Q: The target is the hemerythrin HHE cation-binding protein from Rhodocyclales.

Its sequence is: MGSPDFVTYLTTDHRHCDEQLGALRRSAIGGDWQAASAAFEALRHDILAHFAAEEEVLFPAFEASSGMTCGPTAVMRMEHEEARELLLDLAESIASQETDGVRGYGEALLILLQQHNMKEENILYPMAQQGLGTRIGELSAQIVLRREA

The starting minibinder is: NARRMLSPGFKEHIRQIVRRHIRLTERLYRFLEENPDAGVDVEAEMAFFRRQRARLLEVLELLR

Modelled complex:
């Protein structure tokens, strides 16, 4: 059995991060700020590692093979910055135990990540898979290595 | 509910984030319209994004 395809790997990682966001929101609703802080740090670590694997490995490979530097990867990079901004706002709300902020920024992050992830899963990942051809295996291994660094 | 929990500062900040996200989604729509041979089911993806855009507009309306 060969290495997992990056499409399956990254899509599974989206679901993993979805579960972490759910855990954070449940902990904060319950007023368990120690659990909420721990859940947030796990989520933040995994989202940022996911973004790094995409930004450093997948997006450059797609851009080089397709010649599209202002297409879908430009949009995905900008949406990663949106998510980073929300993570900072959420971190501040958790540190201050500000329930309104956690609910508001948590809801915004949920909606924006769902839409972001569906754009990657439905548009970018299939386009990259088609454009990379025989190099998919090598790229997939590099993505996993970077995500798990 | 979330609307009643948010101060005006939080509402405005989230509104700005959502508006920016709508613009990014529309940029991707435009890309799909300009690249029909991208190997993606363009009709299905456009329908999906129209529904998601509507959802984001509803969020903006609730944050007024």
């Amino acid at each position: 059995m060969g290495s997992p395809d990056f499409v399956t790997y990254l899509t599974t990682d989206h679901r993993h991060c979805d579960e972490q966001l759910g855990a954070l929101r449940r902990s904060a609703i319950g007023g368990d700020w120690q659990a909420a802080s721990a859940a947030f740090e796990a989520l933040r670590h995994d989202i940022l590692a996911h973004f790094a694997a995409e930004e450093e490995v997948l997006f450059p490979a797609f851009e080089a093979s397709s010649g599209m530097t202002c297409g879908p990867t430009a949009v995905m990079r900008m949406e990663h910055e949106e998510a980073r901004e929300l993570l900072l706002d959420l971190a501040e709300s958790i540190a201050s135990q500000e329930t309104d902020g956690v609910r508001g920024y948590g809801e915004a992050l949920l909606i924006l990540l769902q839409q972001h992830n569906m754009k990657e899963e439905n548009i970018l990942y299939p386009m990259a898979q088609q454009g990379l051809g025989t190099r998919i295996g090598e790229l997939s291994a590099q993505i996993v290595l970077r995500r798990e660094a | 509910n979330a609307r009643r929990m948010l101060s005006p500062g939080f509402k405005e900040h989230i509104r700005q984030i959502v508006r920016r996200h709508i613009r990014l989604t529309e940029r991707l729509y435009r890309f799909l319209e300009e690249n029909p041979d991208a190997g993606v089911d363009v009709e299905a993806e456009m329908a999906f994004f129209r529904r998601q855009r509507a959802r984001l507009l509803e969020v903006l309306e609730l944050l007024r």

A: Every structure and binding outcome here comes from prediction, and none has been measured.

Q: The first candidate is I17E, in the binder's first helix, where the isoleucine rests against the target's L86. How does it fare?

A: It is predicted to bind far worse, so the starting design remains the running best. The glutamate still reaches L86, but it lies close to the target's E85 and D89. The likely cost is twofold: a leucine loses its hydrophobic partner, and a negative charge arrives among other negative charges.

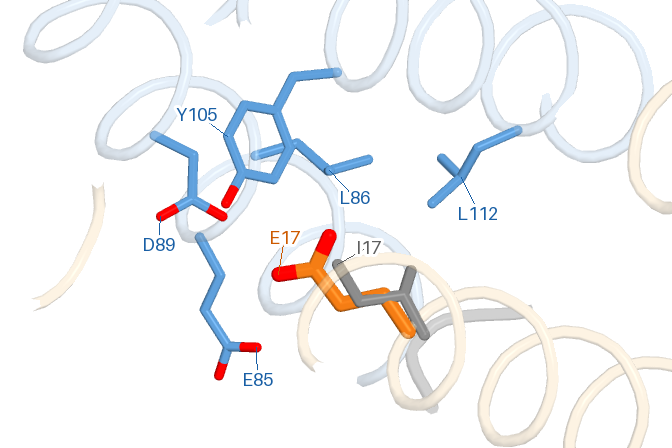
I17E is shown with the old side chain in gray, the new one in orange, and target residues E85, L86, D89, Y105 and L112 in blue. Only one of the repeated predictions is pictured each time, with dashes for its possible hydrogen bonds; the text goes by what most predictions agree on, which may be fewer bonds.

Q: In the binder's second helix, Q52 lies against the target's Q115. What happens with Q52Y?

A: This candidate ranks lower than the start. Tyrosine keeps the contact with Q115. Elsewhere, binder H21 loses a backbone hydrogen bond with target E82 and binder L28 parts from target I123, while binder L56 picks up target I111. The binder may sit a little differently, but the local contacts do not explain the drop.

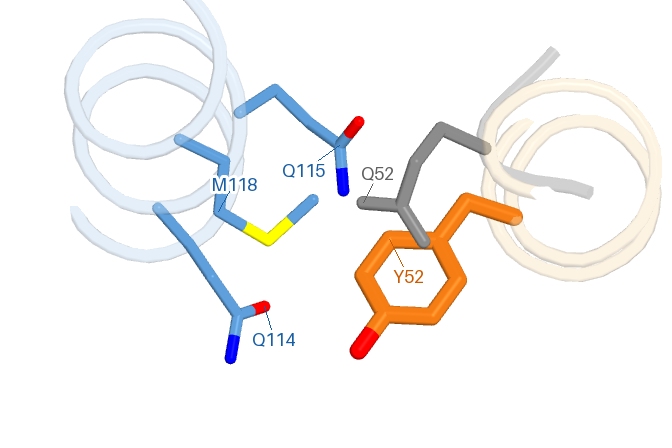
Q52Y is shown beside target residues Q114, Q115 and M118.

Q: H21, in the binder's first helix, touches the target's E79, L112 and Q115 and hydrogen-bonds with its E82 and K119. What does H21S do?

A: Predicted binding is worse than for the start. Serine only grazes E79, Q115 and K119, and the hydrogen bonds are gone. It is probably too short to span a site where histidine supplies both a ring for packing and nitrogens for hydrogen bonding.

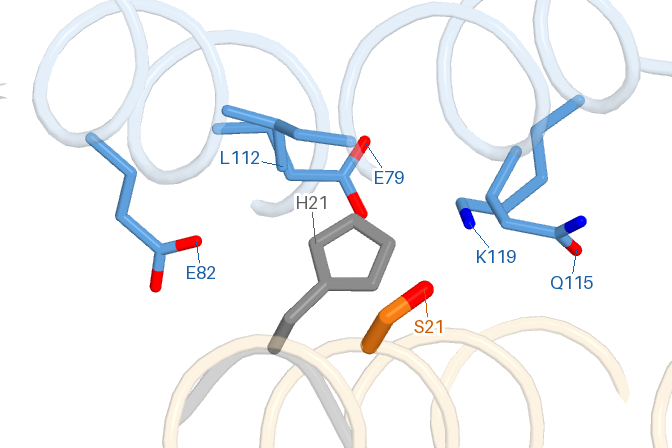
H21S is shown among target residues E79, E82, L112, Q115 and K119.

Q: One turn along, binder L24 sits against the target's M78, E79 and E82. How does L24R compare?

A: It ranks lower than the start. Arginine forms salt bridges with E79 and E82 and touches target V75, but leaves M78. Contacts also shift toward the binder's N-terminus, so accommodating the long side chain may disturb the wider fit. Complementary charges alone do not guarantee a gain.

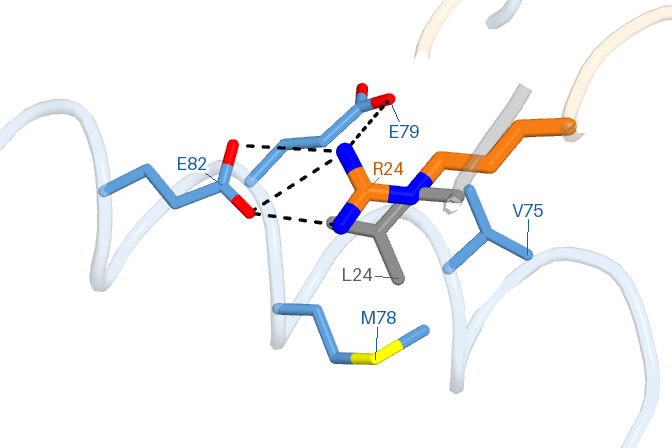
L24R is shown with target residues V75, M78, E79 and E82.

Q: Back at binder I17, the partner of target L86, what comes of I17R?

A: The candidate is predicted to bind worse than the start. Arginine retains L86 and makes salt bridges with the target's E82, E85 and D89. Charged groups must shed water to pair up, and these bridges may not repay that cost along with the loss of a compact hydrophobic side chain.

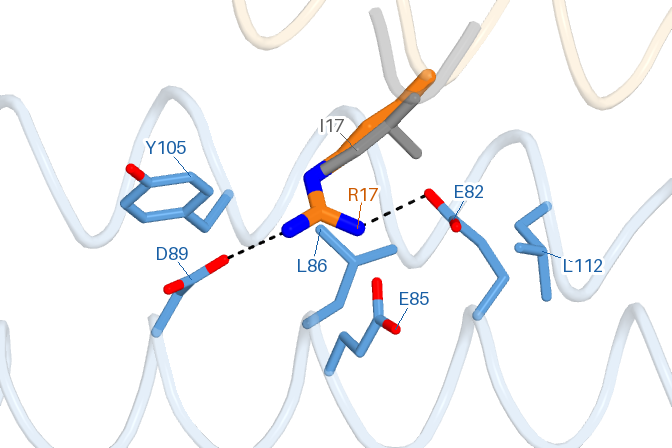
I17R is shown with target residues E82, E85, L86, D89, Y105 and L112.

Q: And I17T, replacing that same isoleucine beside target L86?

A: It also ranks below the start. Threonine loses L86 and merely brushes the target's E82, A108 and I111. It branches like isoleucine but is smaller and more polar. Taken with glutamate and arginine, it suggests that this position needs enough nonpolar bulk to cover L86.

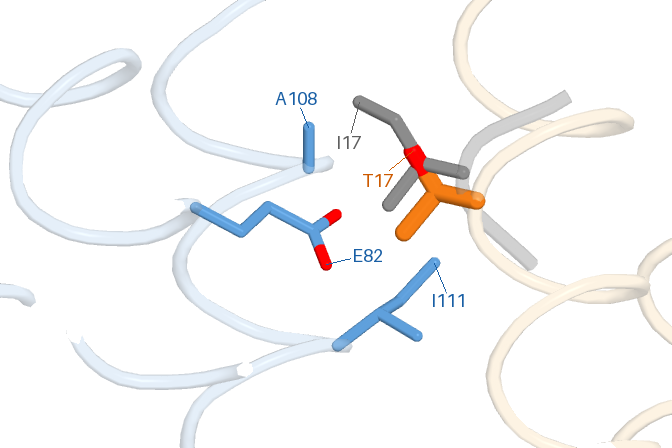
I17T is shown near target residues E82, A108 and I111, with the old binder laid onto the new pose.

Q: What about H21K, at the binder histidine that hydrogen-bonds with the target's E82 and K119?

A: It is predicted to bind worse, leaving the start as the running best. Lysine keeps contact with the target's E79, L112 and Q115, adding a salt bridge to E79 and a hydrogen bond to the L112 backbone. However, histidine's hydrogen bonds disappear, and a positive charge now sits near K119. A site bearing both charges probably suits histidine because it can both donate and accept hydrogen bonds.

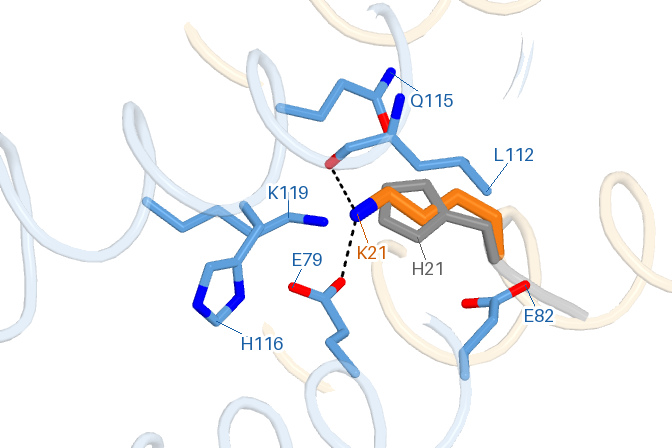
H21K is shown among target residues E79, E82, L112, Q115, H116 and K119.

Q: R3, in the binder's N-terminal loop, has no lasting contact with the target. How does R3F do?

A: It is predicted to bind far better and becomes the running best, so later candidates carry it. Phenylalanine settles against the target's G104 and E107. Glycine has no side chain and leaves a shallow patch of helix that a flat ring can cover. This may anchor the loop, since binder A2 also gains contact with E107, and binder L6 with G104.

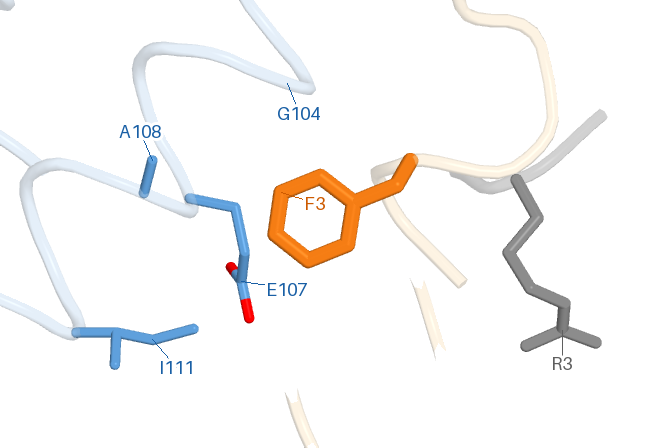
R3F is shown beside target residues G104, E107, A108 and I111.

Q: In the running best, L28 of the binder's first helix touches the target's P72, V75, K119 and I123. What is the result of L28P?

A: The candidate ranks far lower. Of those partners, proline keeps only V75. It also lacks the backbone amide hydrogen that a helix uses for bonding, so the swap probably both strips away packing and strains the helix.

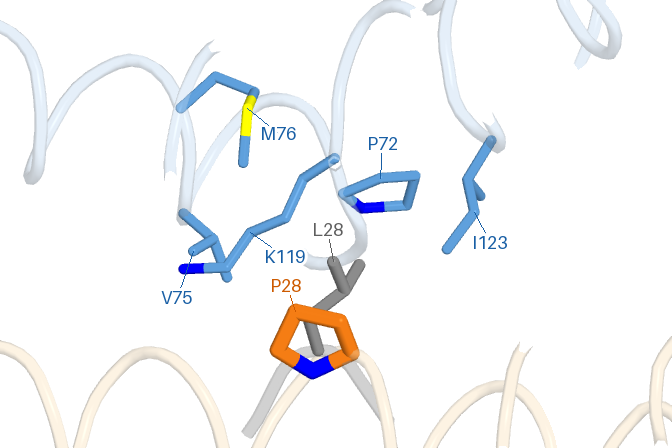
L28P is shown with target residues P72, V75, M76, K119 and I123.

Q: Binder L24 now rests on the target's M78 and E79. Where does L24D land?

A: It ranks about level with the running best, and leucine stays. Aspartate keeps both contacts despite lying near the negative charges of target E79 and E82. Leucine therefore seems dispensable here, and arginine's earlier result may reflect length more than polarity, although that candidate lacked R3F.

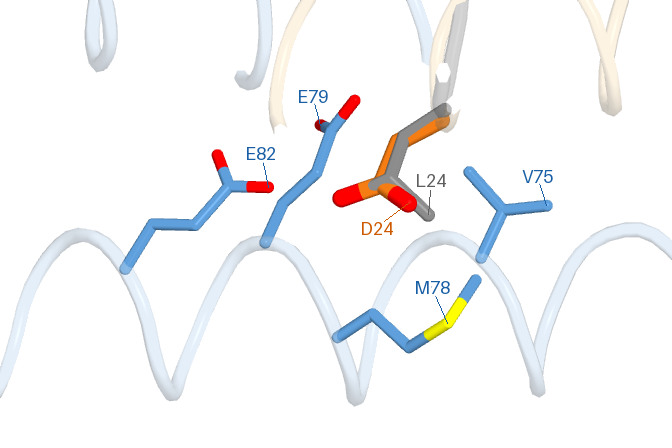
L24D is shown with target residues V75, M78, E79 and E82.

Q: Binder F3 lies over the target's G104 and E107. What does F3I change?

A: Predicted binding gets worse, so phenylalanine is kept. Isoleucine touches E107 but not G104, and binder A2 loses its contact with E107. Being hydrophobic is apparently not enough here, and the reach and flat face of the ring are likely to matter.

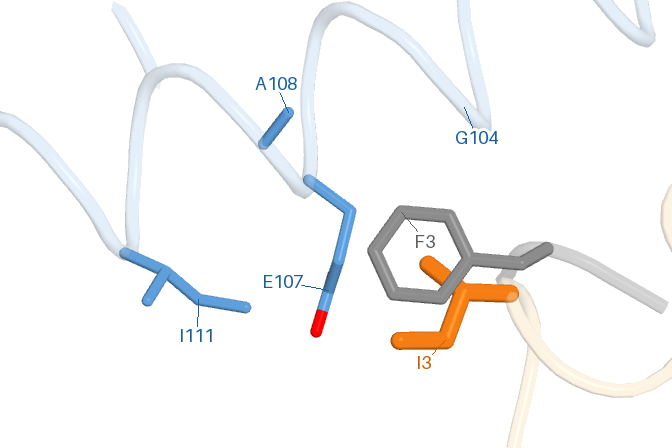
F3I is shown beside target residues G104, E107, A108 and I111.

Q: E45, in the binder's second helix, leans on target I123. How about E45I?

A: The ranking is essentially unchanged, and the swap is not carried forward. Isoleucine finds no consistent partner on the target, which suggests that the glutamate's contact with I123 contributes little.

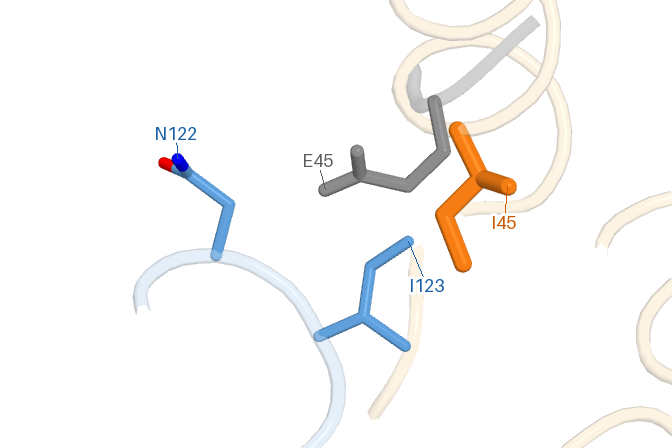
E45I is shown near target residues N122 and I123.

Q: In the running best, binder Q52 touches the target's Q115 and K119 and hydrogen-bonds to both the side chain and backbone of Q115. What follows from Q52W?

A: It is predicted to bind about as well, and glutamine stays. Tryptophan lies against the target's Q115 and M118 and has a backbone hydrogen bond with Q115, so new packing may offset the lost polar contact. Since this larger ring is tolerated, size alone is an unlikely explanation for tyrosine's result in the starting design.

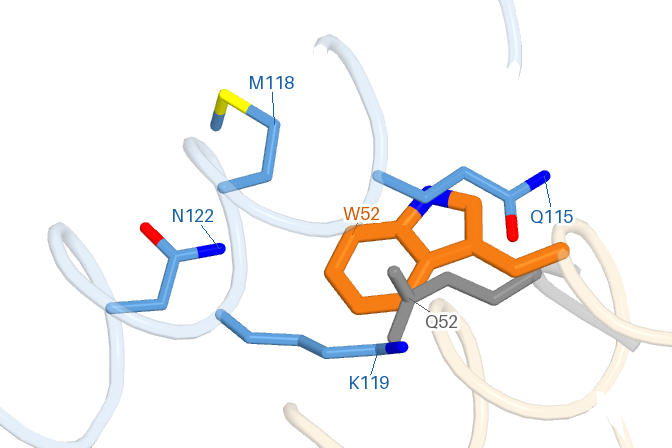
Q52W is shown with target residues Q115, M118, K119 and N122.

Q: F49, also in the binder's second helix, makes no persistent contact with the target. How does F49L turn out?

A: It ranks higher, and the running best is now R3F+F49L. Leucine reaches the target's K119 and I123. Binder F31 and A38 also gain contact with target M127, and binder E45 with target N122, though some other contacts drop away. The smaller, more adaptable side chain probably fits against I123 and the nonpolar stem of K119 in a way the rigid ring does not.

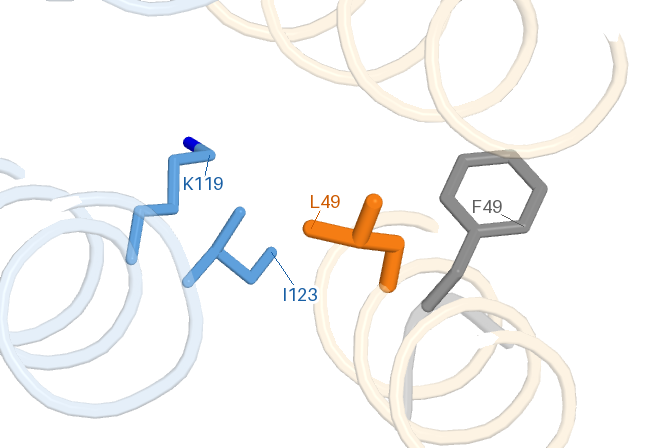
F49L is shown beside target residues K119 and I123.

Q: V40, in the loop between the binder's helices, now touches target P126. What does V40I give?

A: It ranks about the same as the running best and is not kept. Isoleucine meets the target's I123 and M127 in place of P126, while binder F48 loses target N122. This looks like an even exchange of contacts.

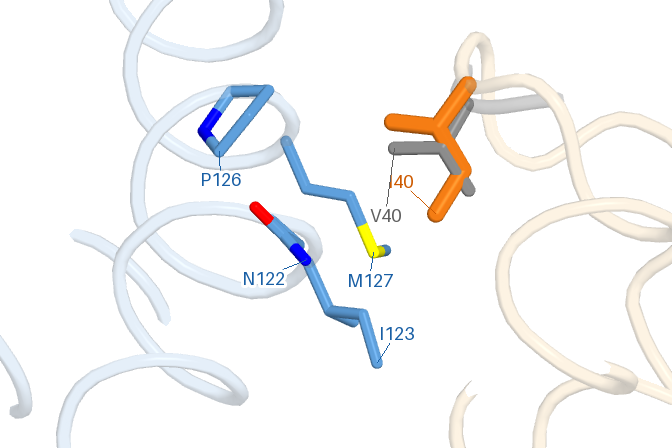
V40I is shown with target residues N122, I123, P126 and M127.

Q: And V40F, at the same valine next to target P126?

A: Predicted binding again holds steady, so valine remains. Phenylalanine also moves onto the target's I123 and M127, while binder F48 loses target N122 and binder V59 loses target I111. The loop seems to accept hydrophobic side chains of several sizes without rewarding extra bulk.

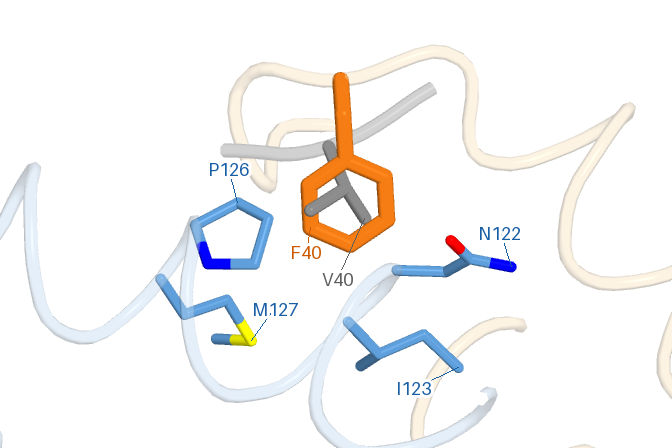
V40F is shown with target residues N122, I123, P126 and M127.

Q: M5, in the binder's N-terminal loop, sits against target D100. What is the effect of M5R?

A: There is no real change in rank, and methionine stays. Arginine keeps the contact and adds a salt bridge with D100. On a loop at the end of the interface, competition from water may leave such a pair with little net value.

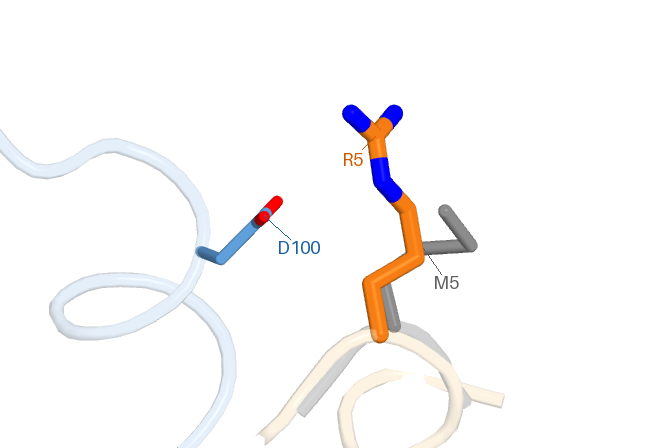
M5R is shown beside target residue D100.

Q: Binder A38, in the loop between the helices, touches target M127. How does A38V fare?

A: It is predicted to bind about as well as the running best, which keeps its alanine. Valine touches the same M127 and no other contacts change, so its extra carbons appear to find nothing more to cover.

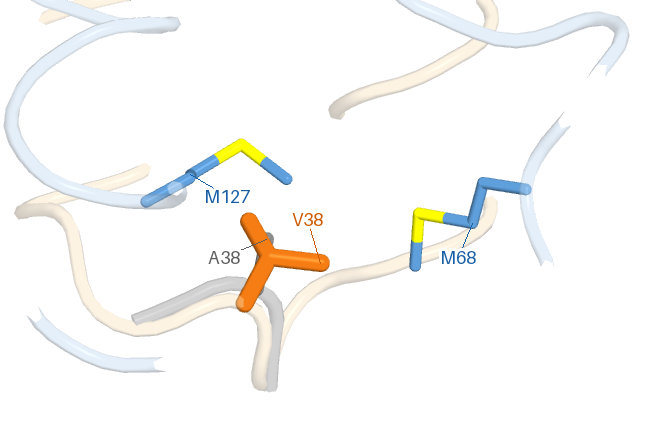
A38V is shown near target residues M68 and M127.

Q: Which candidate ranks highest overall?

A: R3F+F49L, which is predicted to bind far better than the start and has a confidently modelled interface.

Its sequence is: NAFRMLSPGFKEHIRQIVRRHIRLTERLYRFLEENPDAGVDVEAEMAFLRRQRARLLEVLELLR

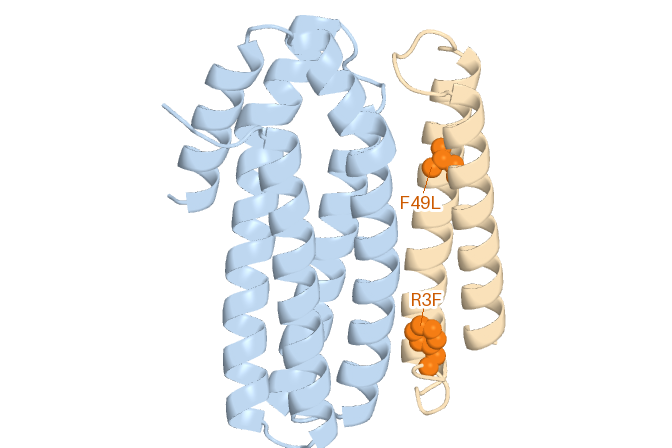
The whole final complex is shown with the target in pale blue, the binder in pale orange, and the side chains of R3F+F49L as orange spheres.

Q: What does this target want from a binder?

A: The predictions favor well-fitted nonpolar side chains on either side of a polar center. At binder position 3, they favor an aromatic ring over the target's G104 and E107. At position 49, leucine is preferred to phenylalanine against the target's K119 and I123. Along the binder's first helix, they favor isoleucine at 17 for target L86, histidine at 21 to link target E82 and K119, and leucine at 28 for target P72, K119 and I123.

Binder positions 5, 38, 40 and 45 tolerate the swaps tried without benefit. Positions 24 and 52 are more selective, accepting aspartate and tryptophan respectively but ranking lower with arginine and tyrosine. The predictions also disfavor proline at 28, serine or lysine at 21, and a charged or small polar residue at 17, above all glutamate beside the target's E85 and D89. Although this face of the target is rich in acidic residues, none of the swaps that place a new positive charge against them ranks higher, so shape appears to be a better guide than charge pairing alone.